Scientist: The target is a transcriptional regulator from Beggiatoa: MDKTTILEQLRDSFGTIEEAAKHFRTSRVLLYQSIDGKGARAVRVALAKHFKVYPSDIWQDGTFTRVIDDYEMTEKMQ

The starting antibody Fv, numbered sequentially along each chain, is: VH: EVQLVESGGGLVQPGGSLRLSCATSGYTFSNDYIHWMRQAPGKGLEWVAGIDLDTGSTSHNQRFMDRFTISVDKSTSTAYMQMNSLRAEDTAVYYCARLTFSETGDRPELEFVWGQGTLVTVSS VL: DIQMTQSPSSLSASVGDRVTITCRASQDIYNSLNWYQQKPGKAPKLLIYYADRLQSGVPSRFSGSGSGTDYTLTISSLQPEDFATYYCQQLDSYPFTFGQGTKVEIK

Where do they meet?

Colleague: VL sits against the target's Lys22 and Arg25 through Val29, while VH covers much of Lys38 through Ala46. The site mixes basic side chains with small nonpolar ones. All structures and binding changes here are computational predictions, not observations.

Scientist: What does the first trial, VH proline 108 to leucine, do?

Colleague: It is predicted to improve binding greatly and becomes the reference, the design that subsequent edits build on. Proline touches only target Ala46. Leucine also reaches Phe24, Thr26, Ala42 and Val43, and forms a backbone hydrogen bond with Phe24. It probably fills this largely nonpolar patch better, while supplying the backbone NH that proline lacks.

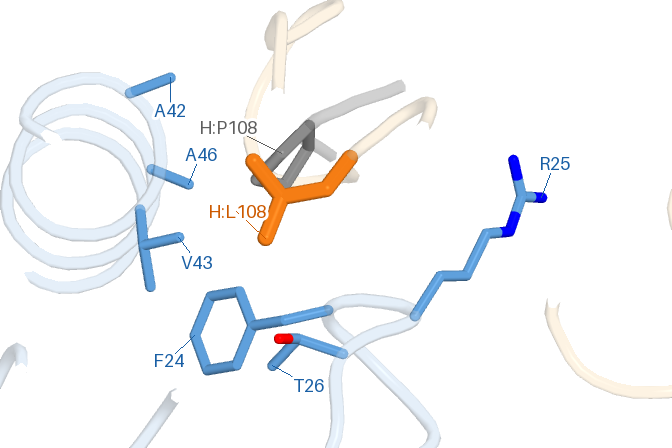
VH proline 108 to leucine near target Phe24, Val43 and Ala46, with the old side chain gray, the new orange and target residues blue. In every panel, a dashed line is a polar contact in that particular model; the text follows the consensus of the predictions, so the two can differ.

Scientist: And VH arginine 107 to tyrosine with VH leucine 108 to tyrosine?

Colleague: The pair badly underperforms the reference in silico. Arg107 hydrogen-bonds to target His23, and Leu108 occupies the nonpolar patch. The rings may not fit, but the variant has no reliable placement to show that.

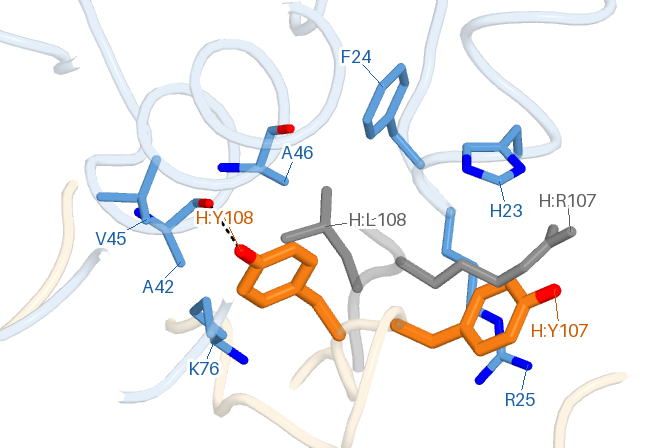
Tyrosines at VH 107 and 108, near target His23, Phe24 and Arg25.

Scientist: What about VH glutamate 103 to lysine with VL asparagine 31 to leucine?

Colleague: Together they are predicted to be strongly deleterious. Glu103 forms salt bridges with target Lys49 and Lys76; lysine pairs with Glu72 instead but puts positive charge beside Lys49. VH Asp106 also loses target Lys49 and His50, while VL Leu31 makes fuller contact with target Lys22. Charge reversal is a plausible cause, though not isolated.

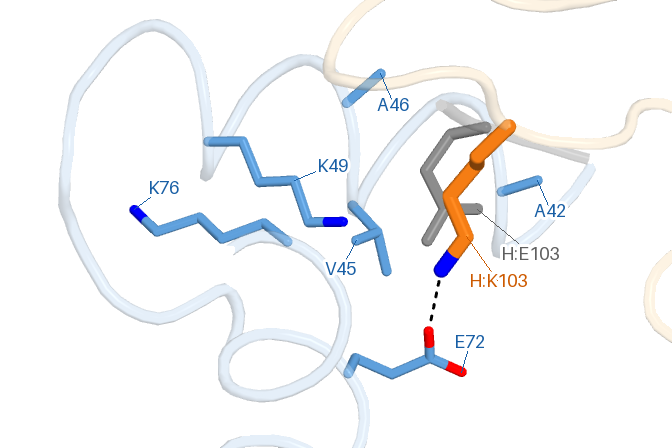
VH glutamate 103 to lysine, with target Lys49, Glu72 and Lys76.

Scientist: How does VL leucine 91 to methionine fare?

Colleague: It is predicted to be neutral, so the reference stays. Both residues hydrogen-bond to target Ser27 through their backbone, which may explain why the side chain matters little.

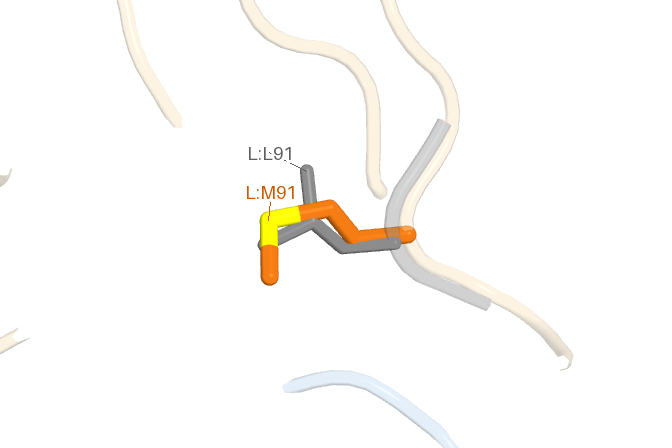
VL leucine 91 to methionine, with no target residue near enough to draw.

Scientist: Suppose that same edit comes with VL tyrosine 50 to glutamine?

Colleague: That outperforms the reference in silico, and both edits carry forward. Tyrosine lies against target Lys22 and Arg25; glutamine keeps Arg25 and hydrogen-bonds to the Thr26 backbone. Since Met91 alone is neutral, the slimmer polar side chain probably makes the difference, alone or in concert with it.

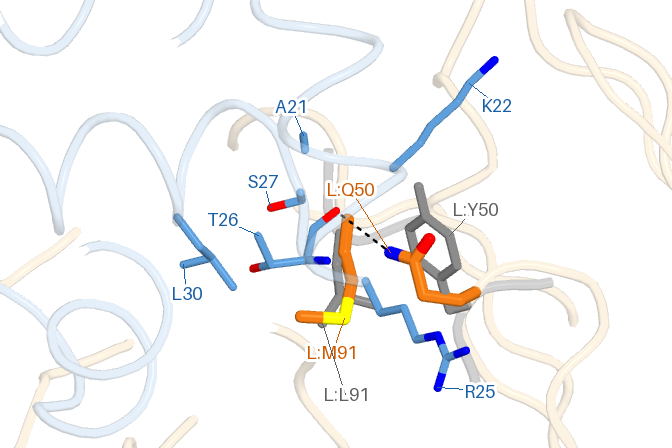
VL tyrosine 50 to glutamine and leucine 91 to methionine, near target Arg25, Thr26 and Ser27.

Scientist: Take VH tyrosine 33 to arginine, glutamate 103 to arginine and leucine 108 to tyrosine, plus VL aspartate 92 to leucine.

Colleague: The set is predicted to impair binding severely. In the reference, Tyr33 rests on target Leu30 and Gly39, Glu103 pairs with target lysines, and Asp92 with target Arg28. Removing acids and adding arginines probably suits this basic surface poorly, and Tyr108 may crowd its patch. The modelled complex is too uncertain to say more.

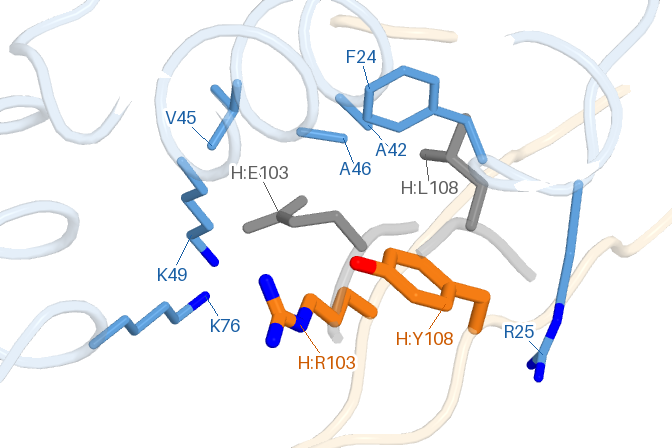
VH leucine 108 to tyrosine and glutamate 103 to arginine, overlaid on the earlier pose near target Phe24, Lys49 and Lys76.

Scientist: What of VH phenylalanine 101 to leucine, with VL tyrosine 30 to valine, aspartate 52 to asparagine and glutamine 55 to alanine?

Colleague: This combination is predicted to be beneficial and becomes the reference. Leu101 keeps target Ala40 but gives up Leu30 and Val43. Val30 retains tyrosine's contacts with target Glu18, Lys22 and Arg28, while VL 52 and 55 have no lasting contact before or after. Nearby, the VL Asp28 backbone gains a hydrogen bond to target Arg28. Smaller side chains may let the loops settle, but no single edit can take the credit.

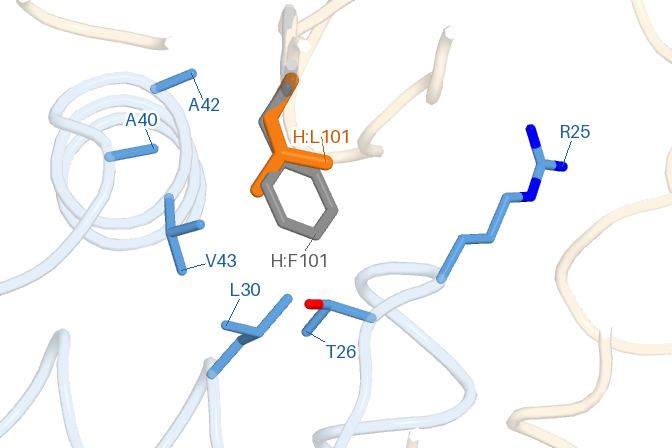
VH phenylalanine 101 to leucine, with target Leu30, Ala40 and Val43.

Scientist: And VL tyrosine 94 to leucine with VL phenylalanine 96 to serine?

Colleague: In silico, they underperform by a wide margin. Both original rings press against target Val29, and Tyr94 hydrogen-bonds to target Gln33. The variant cannot be placed with confidence, but losing that aromatic cover is a reasonable explanation.

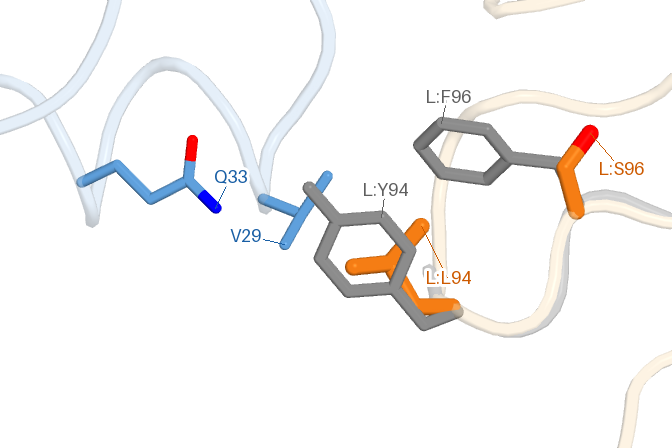
VL tyrosine 94 to leucine and phenylalanine 96 to serine, overlaid on the earlier pose beside target Val29 and Gln33.

Scientist: What happens with VH aspartate 106 to tyrosine?

Colleague: It is predicted to impair binding. Aspartate hydrogen-bonds to target His23 and His50 and touches Phe24 and Lys49. Tyrosine keeps only Lys49, suggesting that a short carboxylate fits between the histidines where a large ring cannot.

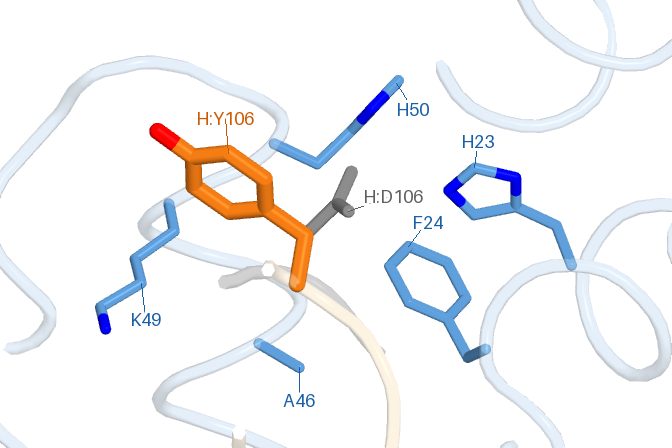
VH aspartate 106 to tyrosine, with target His23, Lys49 and His50.

Scientist: How about VH asparagine 31 to serine with VL valine 30 to leucine?

Colleague: The predicted effect is strongly deleterious. Yet serine keeps asparagine's hydrogen bonds to the target backbone at Arg41 and Ala42, and leucine keeps valine's partners. The losses lie mostly nearby: VH Ser30's backbone bond to target Arg41, VH Tyr33's contact with Gly39, and VH Leu101's with Ala40. The loops may shift, though which edit is responsible is unclear.

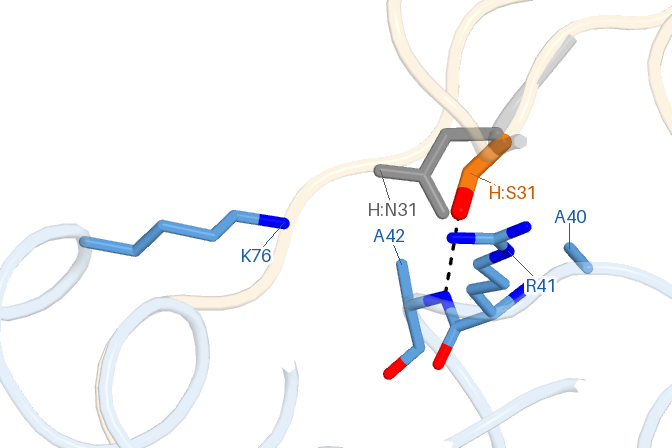
VH asparagine 31 to serine, with target Ala40, Arg41 and Ala42.

Scientist: And VL glutamine 50 to serine?

Colleague: It matches the reference in silico, so glutamine stays. Glutamine now leans on target Arg25 and Thr26, whereas serine hydrogen-bonds to the Arg25 backbone, apparently an even trade.

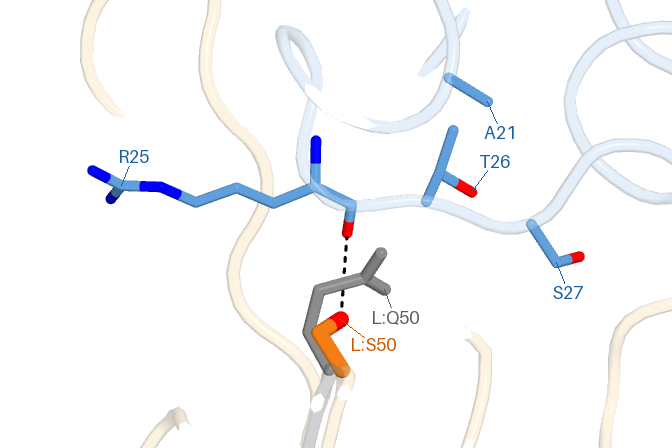
VL glutamine 50 to serine, beside target Arg25 and Thr26.

Scientist: What does VH asparagine 31 to glycine do?

Colleague: That edit is predicted to impair binding sharply. Glycine loses the hydrogen bonds to target Arg41 and Ala42 and only grazes Ala40 and Arg41. VH Ser30 again loses its backbone bond, so asparagine may also hold its neighbour in position.

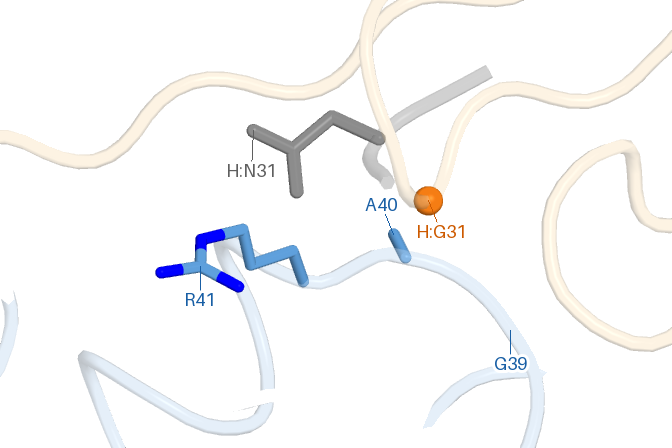
VH asparagine 31 to glycine, with the old binder overlaid on the new pose near target Ala40 and Arg41.

Scientist: And VH aspartate 52 to leucine?

Colleague: The prediction is neutral, and aspartate stays. Leucine still touches target Gly39 but loses the hydrogen bond to its backbone, so that bond seems dispensable.

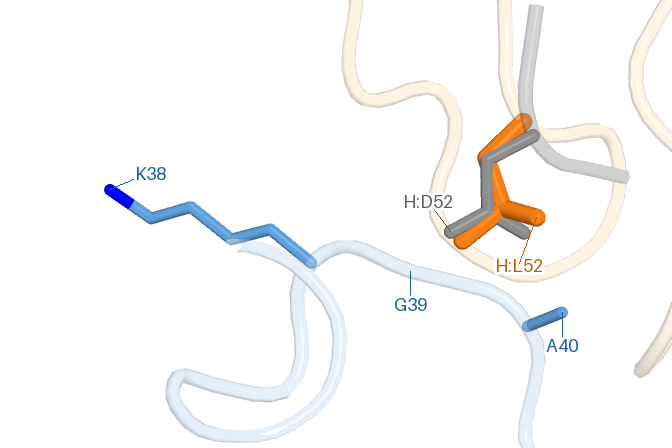
VH aspartate 52 to leucine, beside target Lys38, Gly39 and Ala40.

Scientist: What about VH leucine 101 to valine?

Colleague: Predicted binding is essentially unchanged, and leucine remains. Either side chain reaches target Ala40, so a modest nonpolar group appears sufficient.

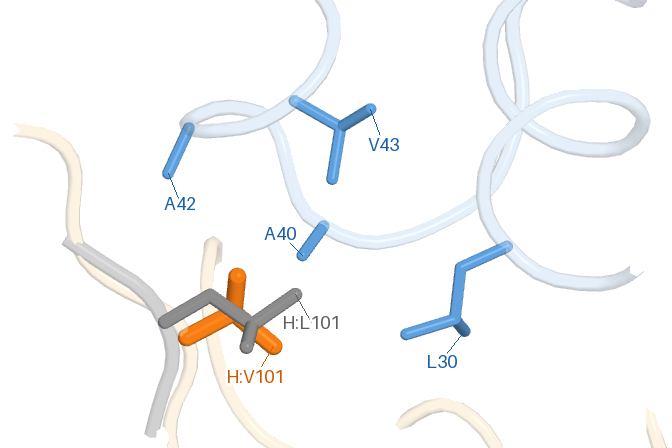
VH leucine 101 to valine, with target Leu30, Ala40 and Val43.

Scientist: Consider VH leucine 101 to lysine, glutamate 103 to glutamine and arginine 107 to glutamine, plus VL aspartate 92 to glutamate.

Colleague: They greatly underperform in silico. The edits put charge where leucine meets target Ala40, remove the acid facing Lys49, and alter the partners of His23 and Arg28. Any of these could matter, and no dependable structure separates them.

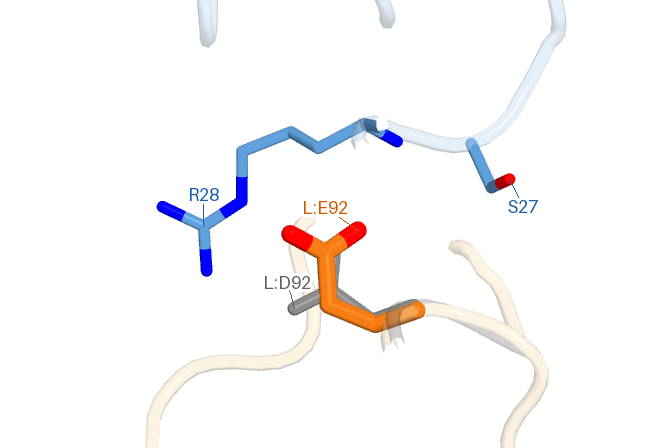
VL aspartate 92 to glutamate, overlaid on the earlier pose beside target Ser27 and Arg28.

Scientist: Which design comes out best overall?

Colleague: The one carrying VH Leu101 and Leu108 with VL Val30, Gln50, Asn52, Ala55 and Met91. It far outperforms the start in silico, with a confidently modelled interface: VH: EVQLVESGGGLVQPGGSLRLSCATSGYTFSNDYIHWMRQAPGKGLEWVAGIDLDTGSTSHNQRFMDRFTISVDKSTSTAYMQMNSLRAEDTAVYYCARLTLSETGDRLELEFVWGQGTLVTVSS VL: DIQMTQSPSSLSASVGDRVTITCRASQDIVNSLNWYQQKPGKAPKLLIYQANRLASGVPSRFSGSGSGTDYTLTISSLQPEDFATYYCQQMDSYPFTFGQGTKVEIK

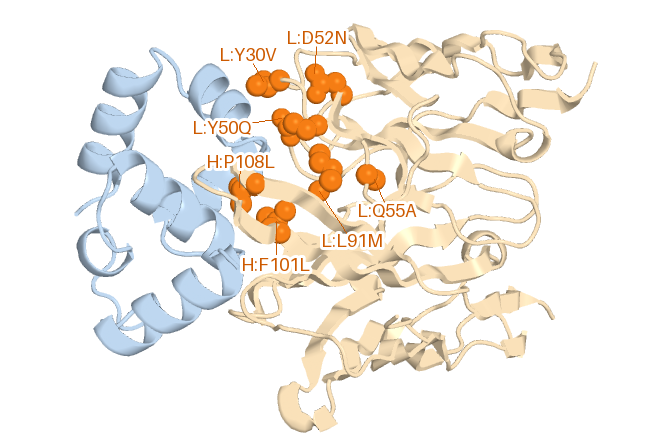
The whole final complex, target pale blue and binder pale orange, with side chains that differ from the start as orange spheres.

Scientist: So what does this target want from a binder?

Colleague: The predictions favor leucine at VH 108 in the nonpolar patch, asparagine at VH 31 against the target backbone, and aspartate at VH 106 between the target's histidines. Single edits support each. Combined edits suggest keeping acids at VH 103 and VL 92 opposite target Lys49 and Arg28, VH Arg107 beside target His23, and aromatics at VL 94 and 96 over target Val29.

There is more latitude at VH 101, which takes leucine or valine, VL 50, which takes glutamine or serine, and VH 52, which takes aspartate or leucine. The predictions disfavor glycine at VH 31 and tyrosine at VH 106 and, less certainly, bulky rings at VH 107 and 108 or added positive charge facing the target's lysines.